A nanobody against a MazEF toxin

The starting design is a 125-residue nanobody that sits, mainly through CDR2 and CDR3, against the mRNA-degrading endonuclease toxin of a Streptomycetaceae MazEF toxin-antitoxin module. Every structure and binding outcome here is computed, and none is measured.

Target sequence: MTEIQRGSVWRVPTVGRDRTVLVVQHNAVIKHHPGGVACLIIQEVEDARDTLLTVVIEEPVRGAVMASDGHQFRPLRFEQGKCLGYLSAEDMERVNTALRAALDL

Starting design: QVQLQESGGGLVQAGGSLRLSCAASGGTISSYAMGWFRQAPGKEREFVAASLLLLDATYYADSVRGRFTISRDNAKNTVYLEMNSLKPEDTAVYYCAAAGLFAPGVLRPESMGFWGQGTQVTVSS

Predicted structure:
Amino acid sequence: MTEIQRGSVWRVPTVGRDRTVLVVQHNAVIKHHPGGVACLIIQEVEDARDTLLTVVIEEPVRGAVMASDGHQFRPLRFEQGKCLGYLSAEDMERVNTALRAALDL
Amino acid sequence: QVQLQESGGGLVQAGGSLRLSCAASGGTISSYAMGWFRQAPGKEREFVAASLLLLDATYYADSVRGRFTISRDNAKNTVYLEMNSLKPEDTAVYYCAAAGLFAPGVLRPESMGFWGQGTQVTVSS
């Protein structure tokens, strides 16, 4: 299985439907057997509100990263899911900026 | 629910150093944003330092930047505040606090969800 890392994009199974998510959990925490992996939901661009907390990406999939929509998923969800790729360093920095705004930092 | 207990406070001369500890139980510190706050007599509780693993970042109040260091020891489930070059104006009760990973405003006392009891730090001239 592809290793779970900060900046990776996954499709993970949930009740009712699969979700596309961006891993934002610190890699050191992932390494030490986390109870949950912190992620942001990626929505279809057409469905997402265009706010300062929304980051539109084109790779690895086209979508809207929602910095206001944080969740934790158990590592098992990723074992049952699929890694779709990684955000570029540039796109990840856009996400970090949106996260700082969402956390009122 | 996470429970926090500070230790390591005391009396120290100006220019000295002190390390505060915040032991957590009932939850793991890696699941929280962690912070230190302080309250001097007659003043409001103010932000000192925070550790946000979500952004791999630490934050410091301007008055302590360069002198204080927040750190974590996951094996001991403990957060530290190393305080160097202490000044009399650092005299206060110091509090450890925690909030959820996605909680906004962790640099403000009113946004923290869990608090320790506080430990007194007194810096003499």

Numbering is sequential along each chain, without an antibody scheme. The binder surrounds the target's C-terminus: its L52, Y59 and L107 cover target L105, its P104 rests on target L103, its G105 makes a backbone-to-backbone hydrogen bond with that leucine, and its R108 forms a salt bridge with target D104. Binder L55 lies along the target helix bearing N96, L99 and R100.

Elsewhere, binder F102 meets target V24, A38 and G70, and binder L54 touches target V24 while its backbone hydrogen-bonds to target R6. Binder L53 and D56 engage target H26, and binder S30 touches target V29. Each design below is made from, and compared with, the best so far, called the working design. Only improvements carry forward.

L101K+F102A+L107A is predicted to bind much more weakly, and no reliable pose emerges. The alanines remove side chains that cover target V24, A38, G70 and L105, while lysine adds a charge beside that surface. Lost hydrophobic packing is a likely cause.

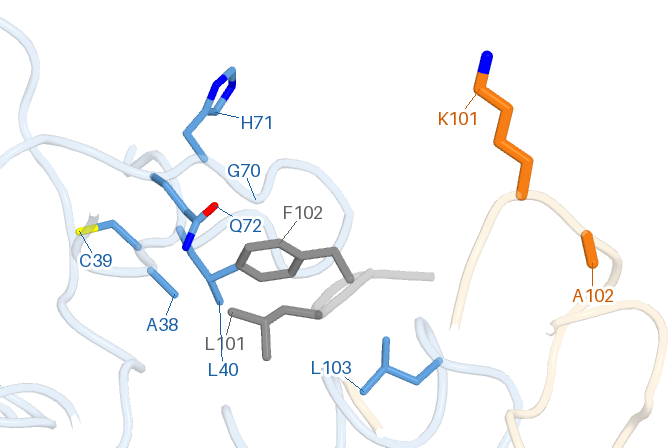
F102A and L101K overlaid on the earlier pose near target A38, G70 and Q72, with old side chains gray, new ones orange and target residues blue. The close-ups each come from a single predicted structure, whose polar contacts are dashed; the text goes by what most predictions agree on, which may be fewer bonds.

P104I+G105S is expected to hurt. Isoleucine still touches target L103, and serine keeps the backbone bond while adding packing and a hydrogen bond to target D104. These contacts do not explain the decline.

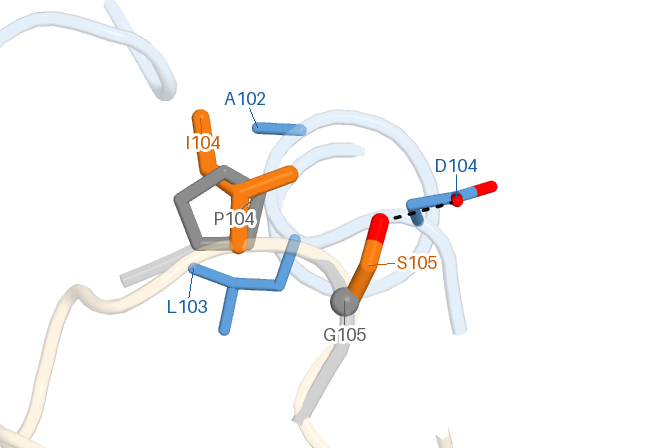
P104I and G105S beside target A102, L103 and D104.

L52N+G105Y is predicted to be strongly deleterious. Asparagine still meets target L105, and tyrosine preserves the backbone bond while leaning on target D104. A polar amide may be a poor partner for leucine, or the binder loop may need glycine's conformational freedom.

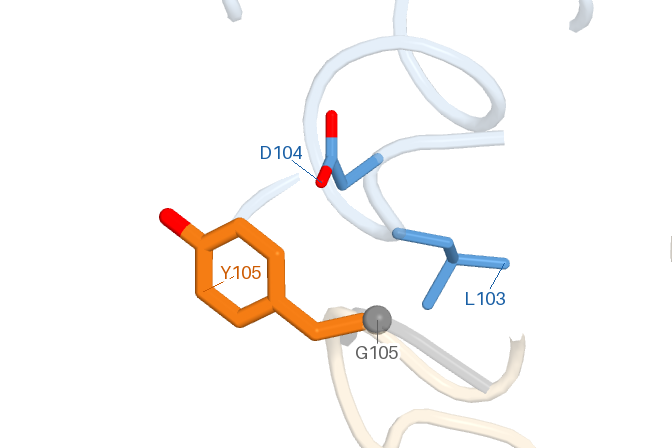
G105Y beside target L103 and D104.

With L55M+D56E, the nanobody is expected to be a far weaker binder, and its placement becomes uncertain. Methionine is more flexible than the leucine lining the target helix, and glutamate's extra length may spoil the aspartate's hydrogen bond to target H26.

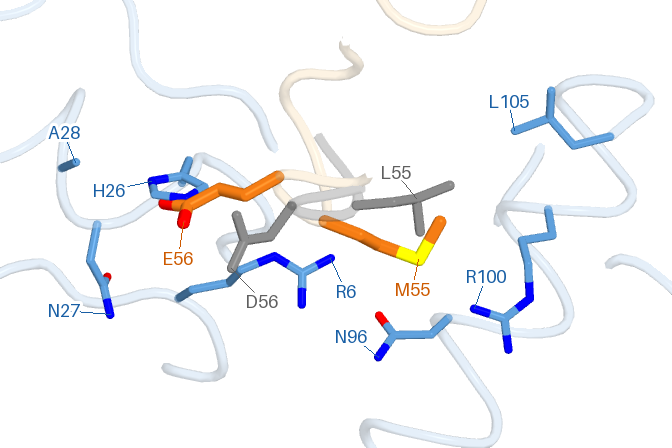
L55M and D56E overlaid on the earlier pose near target H26, N96 and R100.

F102Y+L107V is predicted to bind far more weakly, with no dependable complex. Tyrosine brings a hydroxyl toward the nonpolar patch around target A38, and valine shortens the reach toward target L105. Either could contribute.

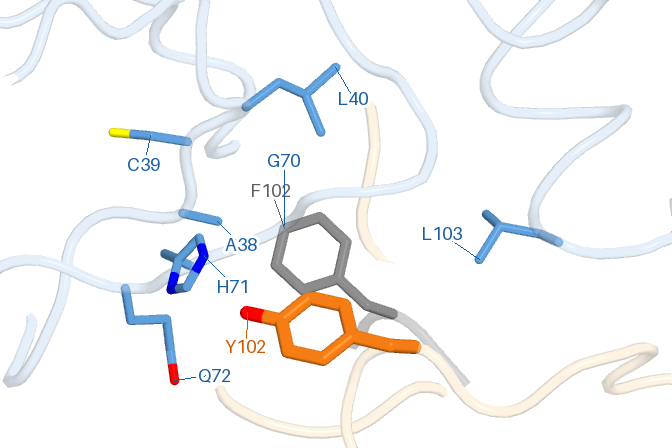
F102Y overlaid on the earlier pose near target A38, L40 and G70.

D56S+L101V is expected to hurt considerably and leaves the pose unresolved. Serine may be too short to replace aspartate against target H26. Binder L101 only grazes the target, but its mutation may still share the blame.

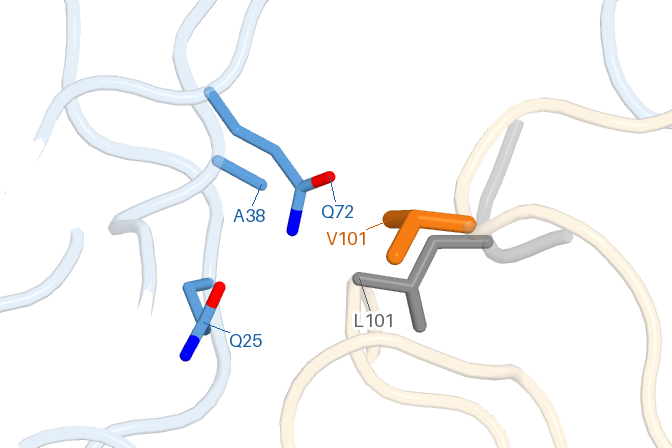
L101V near target Q25, A38 and Q72.

For P104L+R108T, the prediction is much weaker binding, without a trustworthy pose. Threonine cannot form arginine's salt bridge to target D104, and losing proline may loosen the loop over target L103.

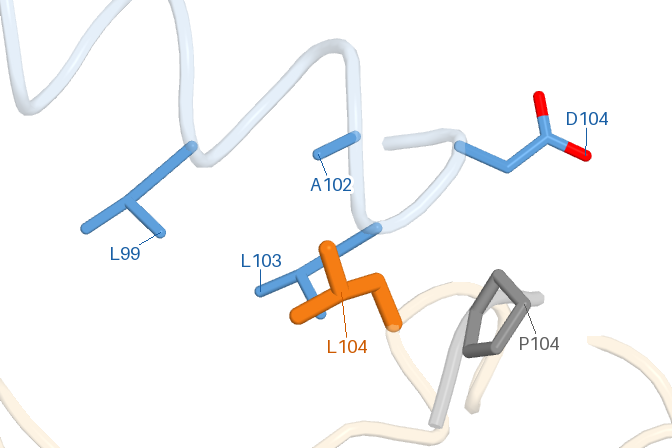
P104L overlaid on the earlier pose near target L103 and D104.

L55F+Y59V+F102D is predicted to be highly deleterious, and the interface cannot be modelled reliably. Aspartate would put a charge where a ring covers target V24 and A38, probably at a high desolvation cost. The other mutations add bulk against the target helix and withdraw it from target L105.

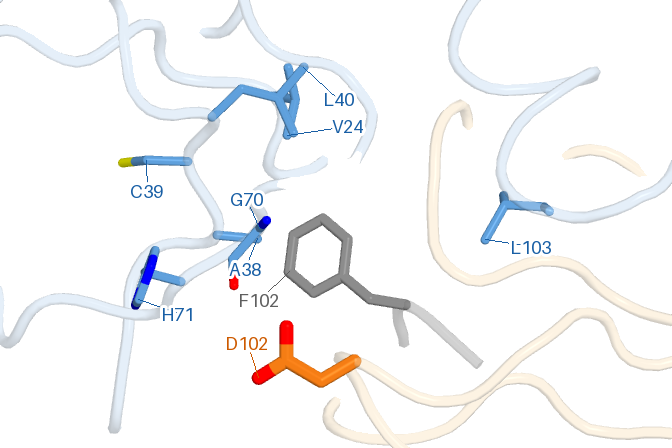
F102D overlaid on the earlier pose near target V24, A38 and G70.

L52I+L54I+F102W is predicted to bind more tightly and becomes the working design. All three positions keep their partners, while binder I54 also reaches target L103 and binder W102 extends to target L40. The binder's unchanged D56 gains contact with target R6. Fuller hydrophobic packing plausibly explains the gain, although no single mutation can be credited.

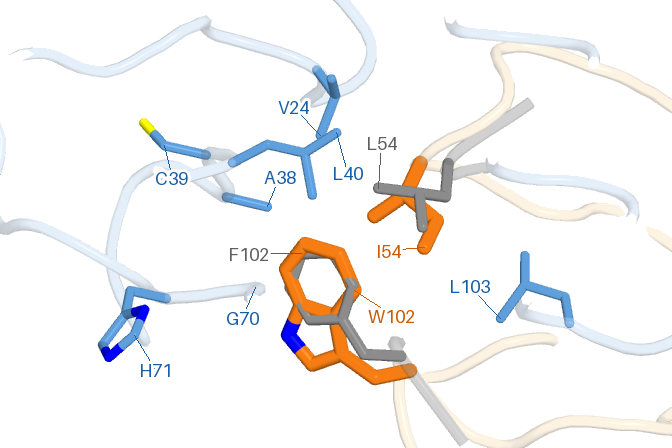
F102W and L54I among target V24, A38, L40 and L103.

I54N+L101I is expected to be a much weaker binder, with no settled pose. Asparagine puts a polar group where isoleucine meets target V24 and L103, a likely mismatch. The effect of branching at binder position 101, which makes only glancing contact, cannot be separated out.

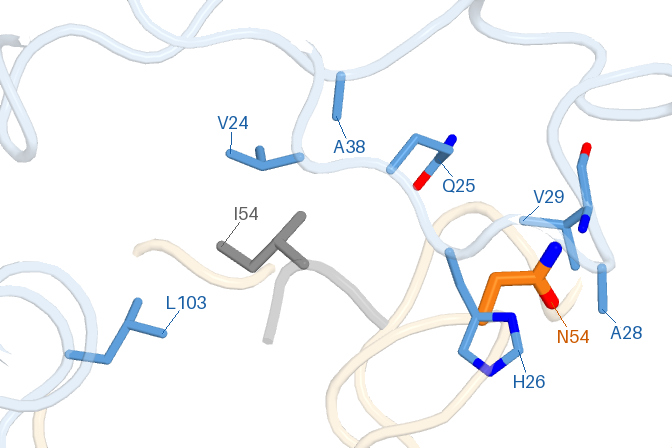
I54N overlaid on the earlier pose near target V24 and L103.

S31Y+L101M is expected to help, and both mutations join the working design. The old side chains merely brush the target. Now binder Y31 lies against target V29 and hydrogen-bonds to the backbone of target G36, while binder M101 settles on target A38 and Q72. The longer side chains appear to close gaps at the edge of the interface.

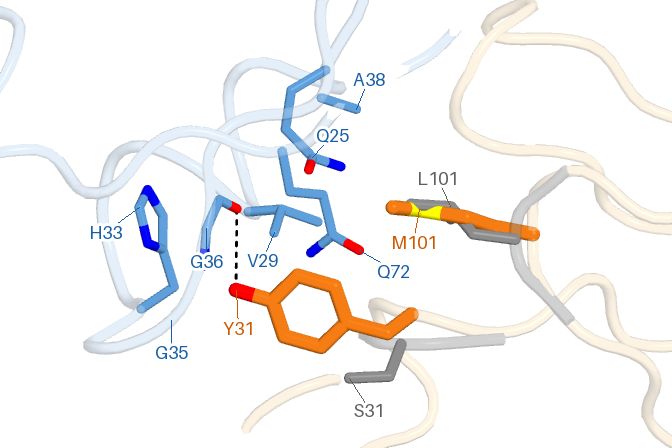
S31Y and L101M near target V29, G36, A38 and Q72.

Y31S+L107V is predicted to bind more weakly. Serine gives up tyrosine's contacts with target V29 and G36, and binder M101 loses target A38, although valine still touches target L105. New contacts from binder T28, S30 and L53 to target P34, H33 and V29, respectively, apparently do not compensate.

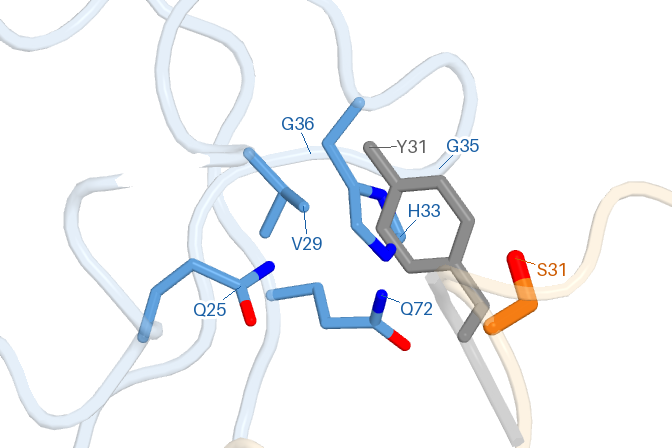
Y31S near target V29, H33 and G36.

L55E+R108G is expected to hurt greatly, and no credible pose remains. Glutamate would bring charge against target L99 and L103, both contacted by the leucine it replaces, while glycine removes the salt bridge to target D104.

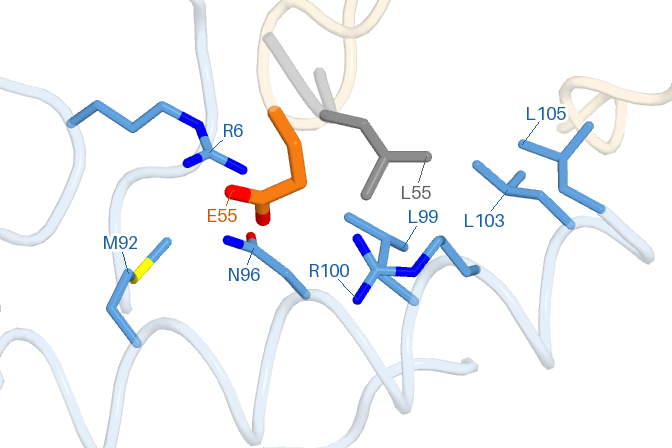
L55E overlaid on the earlier pose near target L99, R100 and L103.

I54V+A103L+P104V is predicted to be strongly deleterious, leaving the binding geometry in doubt. All three original binder residues meet target L103, the alanine only lightly. Trimming one, enlarging another and removing proline may distort the fit around that leucine.

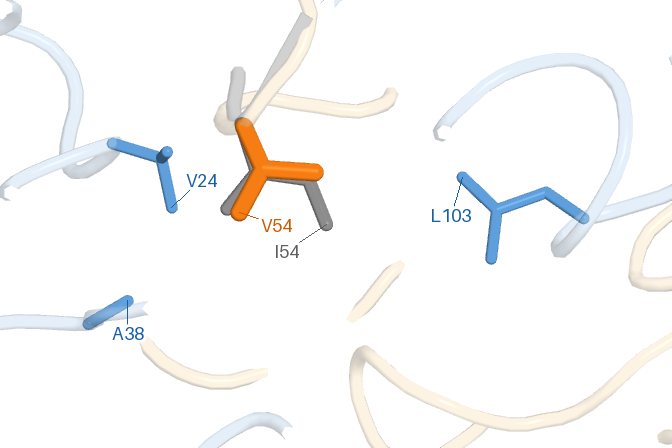
I54V near target V24, A38 and L103.

With L53Y+L55W+R108N, binding is predicted to be far weaker and the pose is unreliable. The aromatic rings may crowd target H26 and the helix around target L99, where leucines fit. Neutral asparagine also forfeits the charge pairing with target D104.

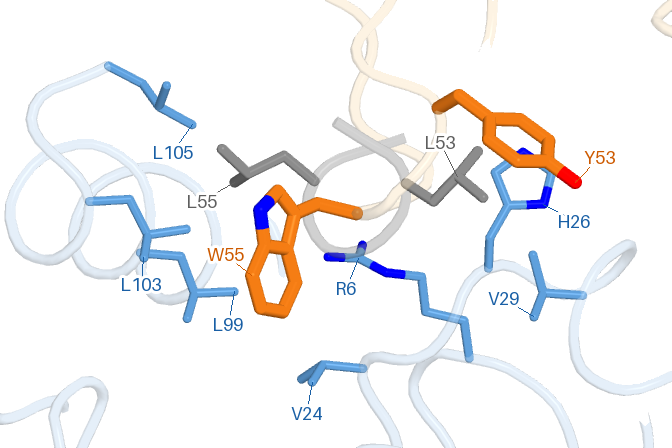
L55W and L53Y near target H26, L99 and L103.

S30D+I52K+V106I is expected to be a far weaker binder, with no convincing placement. Charged side chains replace those touching target V29 and L105, probably a poor match for these hydrophobic partners. Binder V106 only skims target L105, and its part is unclear.

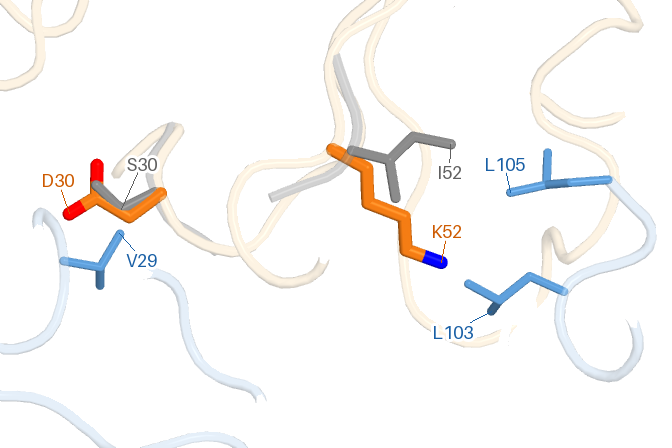
S30D and I52K overlaid on the earlier pose near target V29 and L105.

Y31L+I52V+R108K is predicted to be deleterious. Valine keeps contact with target L105 and lysine keeps the salt bridge. Leucine, however, meets target H33 in place of V29 and G36, and binder M101 again loses target A38. This suggests that the tyrosine matters, though no design isolates it.

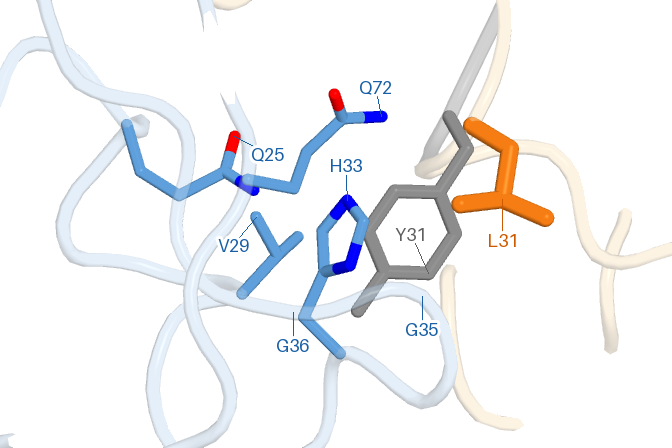
Y31L near target V29, H33 and G36.

L55I+G105S+L107V is predicted to bind much more weakly and yields no firm pose. Serine and valine at these positions each appeared in milder setbacks. Their costs may add up, or isoleucine's branching may fit the target helix less well than leucine's.

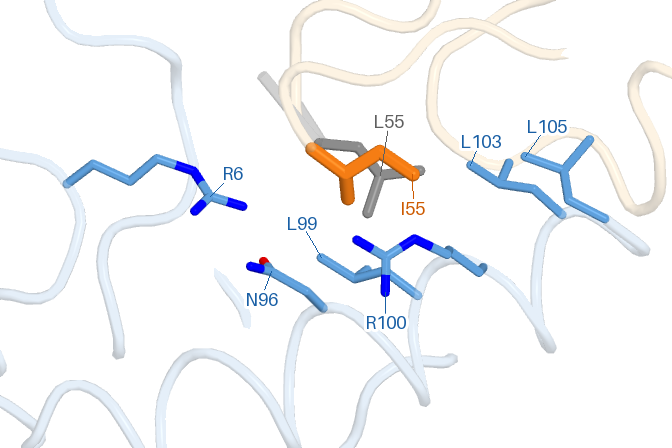
L55I near target N96, L99, R100 and L103.

The best design carries S31Y+L52I+L54I+L101M+F102W. It is predicted to bind much more tightly than the starting design, with a confidently modelled interface.

Final design: QVQLQESGGGLVQAGGSLRLSCAASGGTISYYAMGWFRQAPGKEREFVAASILILDATYYADSVRGRFTISRDNAKNTVYLEMNSLKPEDTAVYYCAAAGMWAPGVLRPESMGFWGQGTQVTVSS

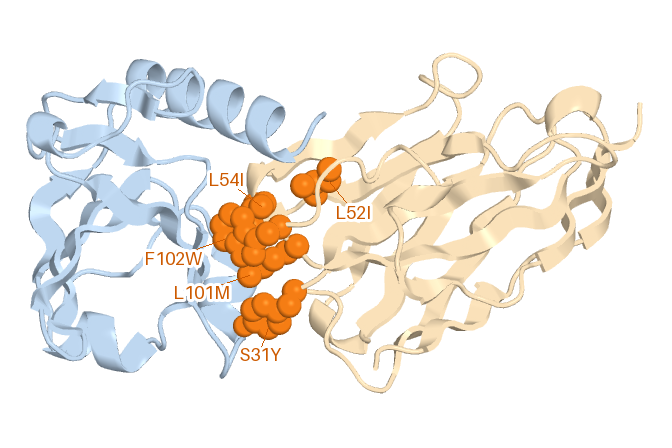
The final complex, with the target pale blue, the binder pale orange and side chains that differ from the start as orange spheres.

The predictions favor a binder that encloses target L103 and L105 with closely fitting, largely nonpolar side chains: I52, I54, L55, Y59, P104 and L107. They also favor a large aromatic, binder W102, over target A38, L40 and G70, and long side chains at the edge, with binder Y31 reaching target V29 and G36 and binder M101 reaching target A38 and Q72. The preferred polar links join binder D56 to target H26, binder R108 to target D104, and the backbones of binder I54 and G105 to target R6 and L103, respectively.

Because mutations come in groups, these preferences remain inferences. The predictions argue against charges or polar amides on the hydrophobic patches, against removing the salt bridge, and against replacing the binder's L55, P104, G105 or L107, even where the substitute keeps or adds contacts.